# Side-chain replacements in a minibinder against a Bacteroidota transposase

The target is a transposase from Bacteroidota, possibly a single domain of it.

Target sequence: MKYKKWSLQEKLEILSCSEELGIVETCRKYSVSTGTFYSWKKKHDTQGEAGLKVTYDTRSKELKHAEEENRILRKLLSNKEIELEIQRELLKKKFGTSDPRKI

Starting minibinder: SNPEDRRIMLSATRAFDSTMDFLMNLRMSTDDPDVKSEIDRAMQSTFSGFNSFAINFLKAALAEDEANQ

All structures are computed models, and the binding outcomes drawn from them are predictions, not measurements.

## Round 1: F50S, I55V

Introducing F50S and I55V into the starting binder, the first parent sequence, is computed to be strongly unfavorable. In the parent, Phe50 grazes target Gln87, while Ile55 rests against target Glu83, Ile86, Gln87 and Leu90. Both replacements remove nonpolar bulk, which may leave this surface poorly covered. The variant cannot be placed reliably, so its contacts are unknown.

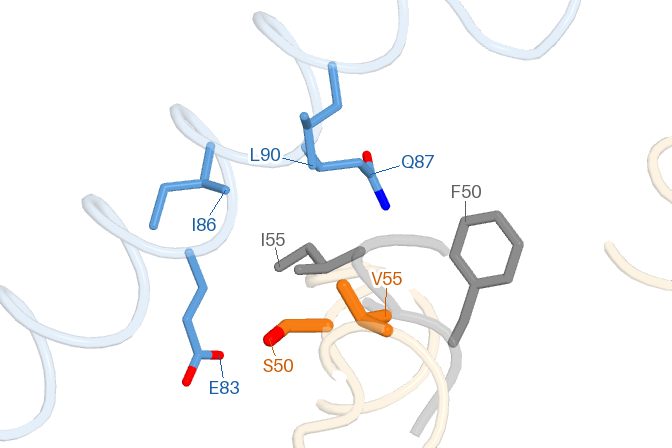
I55V and F50S on the parent pose near target Glu83, Ile86, Gln87 and Leu90, with old side chains gray, new ones orange and target residues blue. Only one of the repeated predictions is pictured each time, with dashes for its possible hydrogen bonds; only those that persist from model to model count as bonds in the text.

## Round 2: M28R, F50Y

M28R with F50Y is computed to be favorable and becomes the parent sequence. Binder Met28 has no stable contact, whereas Arg28 forms a salt bridge with target Glu69. Tyr50 only brushes target Gln87 and Pro100. Binder Met24, Arg27 and Met43 also gain contacts with target Glu69, Ile72 and Leu76, respectively, suggesting that the interface extends along the target helix.

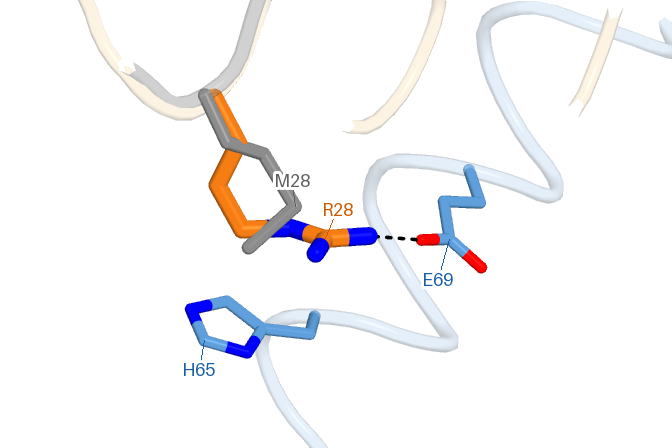
M28R near target His65 and Glu69, with the old binder laid onto the new pose.

## Round 3: M9T, R27H, L62E

The combination of M9T, R27H and L62E is computed to be highly unfavorable. In the parent, Met9 contacts target Phe95 and Ile103, Arg27 pairs with target Glu68, and Leu62 lies against target Leu90, Lys93 and Lys94. No dependable pose emerges. Two nonpolar contact residues become polar and a positive charge is largely lost, any of which could contribute.

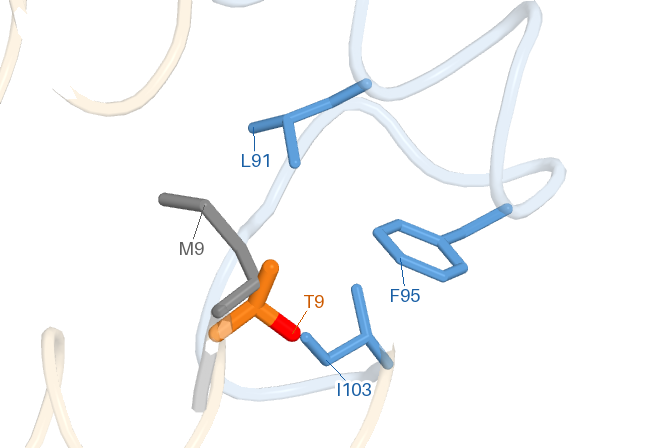
M9T on the parent pose, beside target Leu91, Phe95 and Ile103.

## Round 4: Y50L, K59W

A markedly unfavorable result is computed for Y50L with K59W. Binder Tyr50 sits at the fringe of target Gln87 and Pro100, and Lys59 leans on target Leu90. The variant's position is uncertain, and these modest parent contacts do not explain so large an effect.

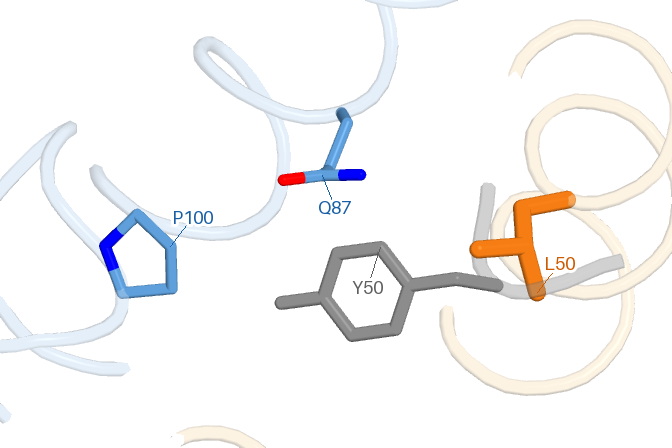
Y50L on the parent pose, beside target Gln87 and Pro100.

## Round 5: D5Y, F47V

Together, D5Y and F47V are computed to be very unfavorable. Binder Asp5 forms a salt bridge with target Lys94, and Phe47 covers target Leu77, Lys80 and Leu84. The variant has no trustworthy pose, but tyrosine lacks the charge for that bridge, and valine is probably too short to span the patch.

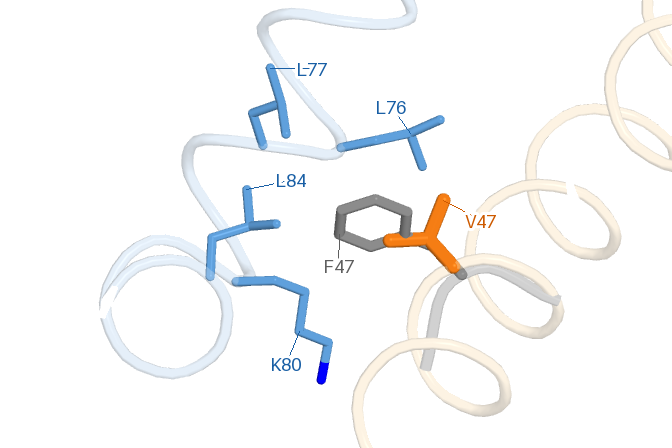
F47V with target Leu76, Leu77, Lys80 and Leu84.

## Round 6: M24F, M43L, Y50F

The set M24F, M43L and Y50F is computed to be strongly unfavorable. In the parent, Met24 meets target Glu69 and Leu73, Met43 meets target Ile72 and Leu76, and Tyr50 skims target Gln87 and Pro100. The replacements are chemically conservative, and with the variant's placement unresolved, the cause is unclear.

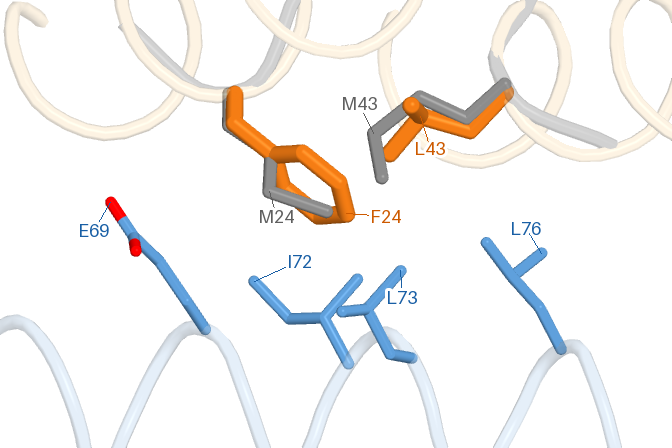
M24F and M43L on the parent pose, near target Glu69, Ile72, Leu73 and Leu76.

## Round 7: S48D, L62F

Pairing S48D with L62F is computed to be sharply unfavorable, and no reliable complex results. Binder Ser48 only grazes target Lys80, so a negative charge there might seem suitable. Binder Leu62, however, fits against target Leu90, Lys93 and Lys94, where a rigid ring may sit poorly. The two effects cannot be separated.

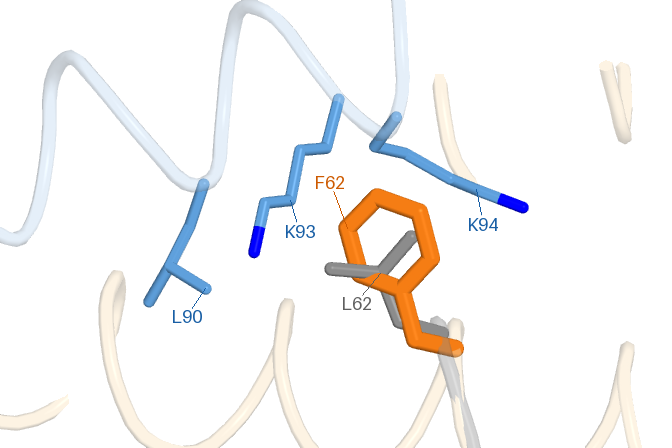
L62F on the parent pose, beside target Leu90, Lys93 and Lys94.

## Round 8: D17A, F47Y

For D17A with F47Y, the computed effect is heavily unfavorable. Alanine cannot keep the salt bridge from binder Asp17 to target Arg101. Tyrosine adds a hydroxyl to the ring lying on target Leu77, Lys80 and Leu84, potentially a cost among leucines. The variant's own contacts remain undetermined.

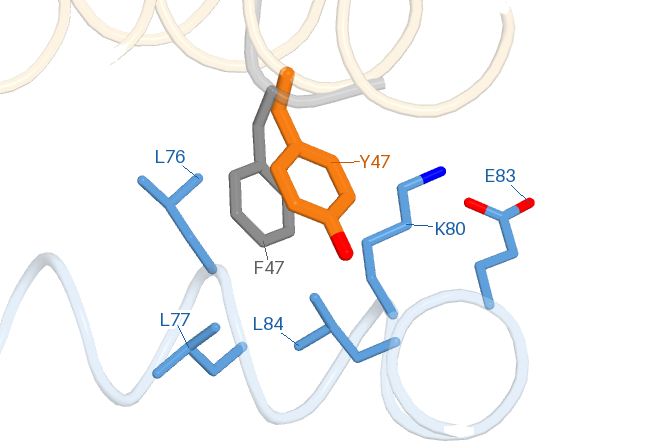
F47Y on the parent pose, near target Leu76, Leu77, Lys80, Glu83 and Leu84.

## Round 9: M24F, M43L, A54S

Combining M24F, M43L and A54S is computed to be favorable, and all three enter the parent sequence. Phe24 keeps the methionine's contacts with target Glu69 and Leu73 and adds Ile72, while Leu43 largely withdraws from target Ile72 and Leu76. Binder Phe47 now reaches Leu76. Ser54 adds a hydrogen bond to the alanine's contact with target Gln87, as binder Asn51 loses its bond to that residue.

Round 6 shares M24F and M43L, so the opposite outcomes point to keeping Tyr50, adding Ser54, or both.

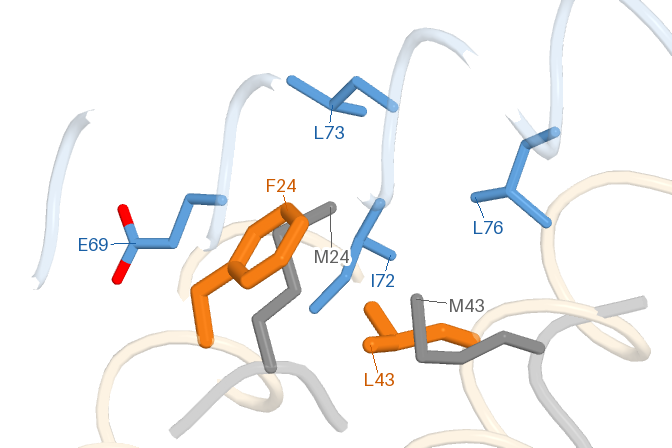
M24F and M43L with target Glu69, Ile72, Leu73 and Leu76.

## Round 10: R27L, R28Y

R27L and R28Y are jointly computed to be very unfavorable. In the parent, Arg27 and Arg28 form salt bridges with target Glu68 and Glu69, respectively. Neutral side chains can make neither, which plausibly explains why the variant finds no well-defined pose.

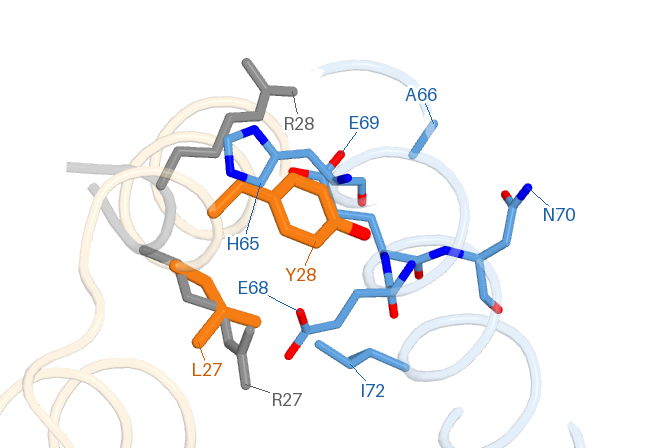
R28Y and R27L on the parent pose, near target His65, Glu68, Glu69 and Ile72.

## Round 11: M9F, I55A

A strongly unfavorable change is computed for M9F with I55A, leaving the pose uncertain. Phenylalanine preserves the nonpolar character of binder Met9 beside target Phe95 and Ile103. Alanine removes most of the binder side chain covering target Glu83, Ile86, Gln87 and Leu90. Shortening Ile55 is the likelier liability, consistent with round 1, although neither round isolates it.

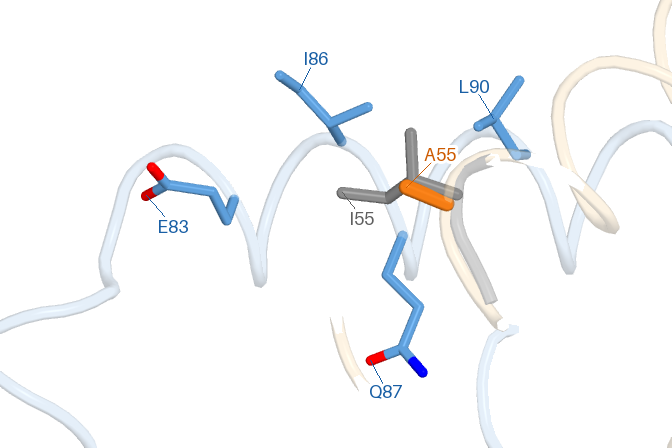
I55A on the parent pose, beside target Glu83, Ile86, Gln87 and Leu90.

## Round 12: R28M, Y50F

Restoring two starting residues through R28M and Y50F is computed to be unfavorable. Met28 retains the arginine's contact with target His65 but loses the salt bridge to target Glu69. Phe50 still brushes target Gln87 but no longer Pro100. The result mirrors round 2 and supports keeping Arg28 and Tyr50 as a pair.

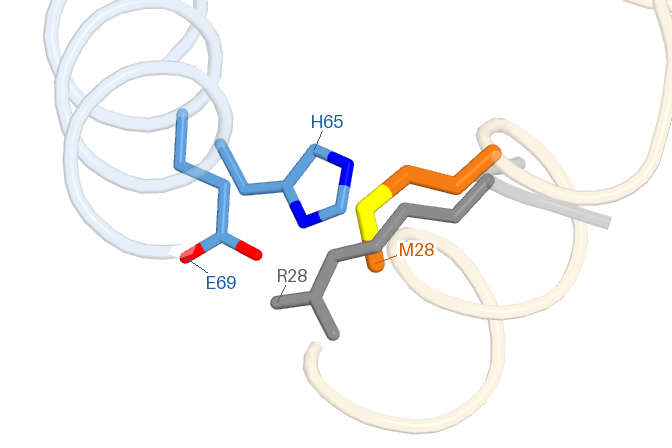
R28M with target His65 and Glu69.

## Round 13: M9W, N51L

M9W plus N51L is computed to be favorable, giving a new parent sequence. Trp9 keeps the methionine's contacts with target Phe95 and Ile103 and extends to Leu91 and Pro100. Leu51 settles against target Lys80 and Leu84, which Asn51 only skims, and binder Ala61 gains contact with target Lys94.

Meanwhile, binder Thr13 loses target Pro100 and Arg101, and the salt bridge from binder Asp17 to Arg101 disappears. Broader nonpolar coverage appears to outweigh these losses.

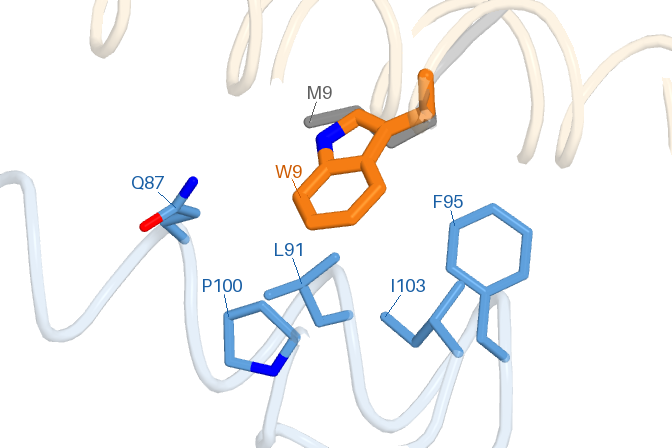
M9W with target Gln87, Leu91, Phe95, Pro100 and Ile103.

## Round 14: F47Y, L51Q

The replacements F47Y and L51Q are computed to be highly unfavorable. Tyr47 holds target Leu76, Leu77 and Lys80 but loses Leu84. Gln51 contacts target Glu83 instead of Lys80 and Leu84. Both more polar side chains thus leave Leu84, suggesting that this target residue prefers nonpolar partners.

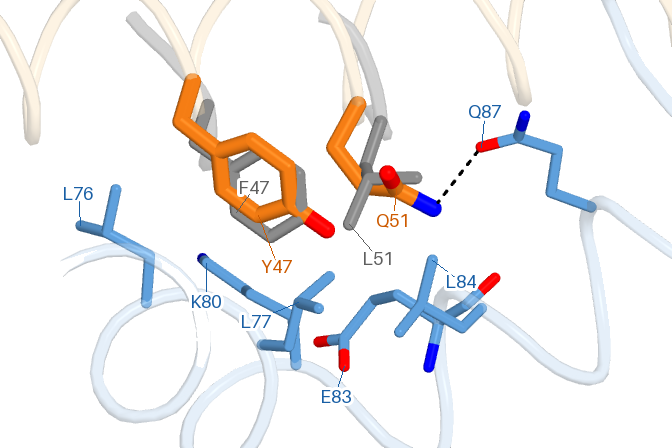
F47Y and L51Q with target Leu76, Leu77, Lys80, Glu83, Leu84 and Gln87.

## Round 15: M20F, Y50F, D65Y

M20F, Y50F and D65Y together are computed to be markedly unfavorable, with no credible placement. In the parent, Met20 lightly touches target Leu73 and Leu76, Tyr50 grazes target Gln87, and Asp65 pairs with target Lys94. Losing that salt bridge is one possible cause, alongside crowding at position 20 or removal of the Tyr50 hydroxyl.

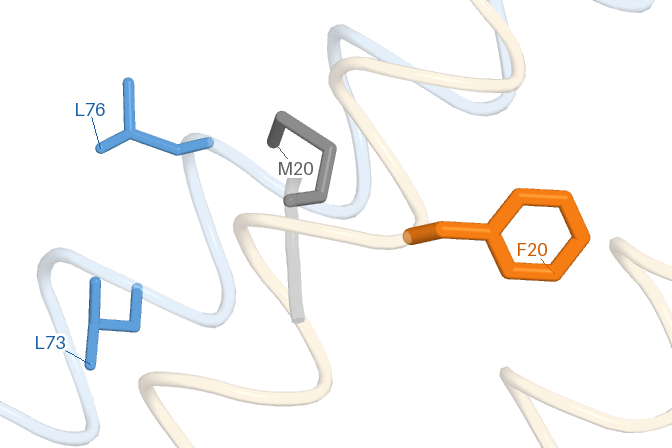
M20F with target Leu73 and Leu76.

## Round 16: R27M, R28D

The computed effect of R27M with R28D is severely unfavorable. Methionine removes the binder charge paired with target Glu68, and aspartate puts a negative charge where Arg28 meets target Glu69. The pose is unresolved, but as in round 10, this acidic patch appears to need positive partners.

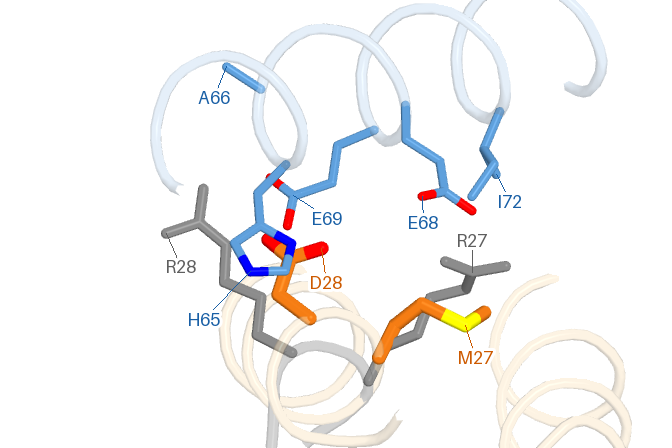
R27M and R28D on the parent pose, near target His65, Glu68, Glu69 and Ile72.

## Round 17: F24A, F47M

F24A with F47M is computed to be strongly unfavorable. Binder Phe24 covers target Glu69, Ile72 and Leu73, whereas Ala24 makes no lasting contact. Met47 keeps target Lys80 but loses Leu76, Leu77 and Leu84. Binder Arg27 no longer sits near the like charge of target Arg71, but that relief apparently cannot offset the lost nonpolar contacts.

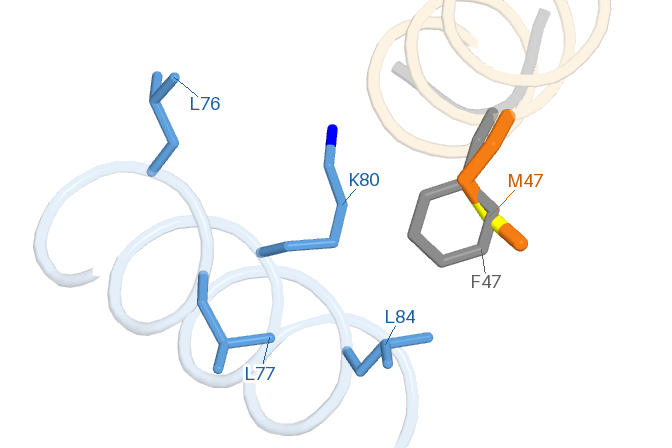
F47M with target Leu76, Leu77, Lys80 and Leu84.

## Final design and target preferences

The best design is the parent sequence from round 13, carrying M9W, M24F, M28R, M43L, F50Y, N51L and A54S. It is computed to be far more favorable than the start, with a confidently modeled interface.

Final minibinder: SNPEDRRIWLSATRAFDSTMDFLFNLRRSTDDPDVKSEIDRALQSTFSGYLSFSINFLKAALAEDEANQ

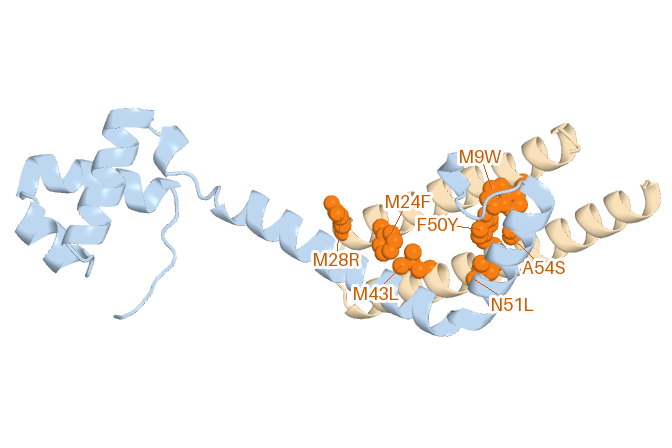
The final complex, with the target pale blue, the binder pale orange and side chains that differ from the start as orange spheres.

The predictions favor continuous nonpolar coverage of the target helix, although replacements are always combined and individual contributions are inferred. On the binder's first helix, Phe24 covers target Ile72 and Leu73, and the large Trp9 ring spans target Leu91, Phe95, Pro100 and Ile103. On the second, Phe47 and Leu51 cover the stretch from target Leu76 to Leu84, while Ile55, Leu58 and Leu62 surround target Leu90.

Complementary charges flank this surface: binder Arg27 and Arg28 face target Glu68 and Glu69, and binder Asp5 and Asp65 face target Lys94. Between them, the small polar Ser54 hydrogen-bonds to target Gln87. Tyr50 is also favored, though its sparse contacts do not explain why.

The predictions argue against shrinking binder positions 24 or 55, replacing Phe47 or Leu62, making position 51 polar, or removing the flanking charges.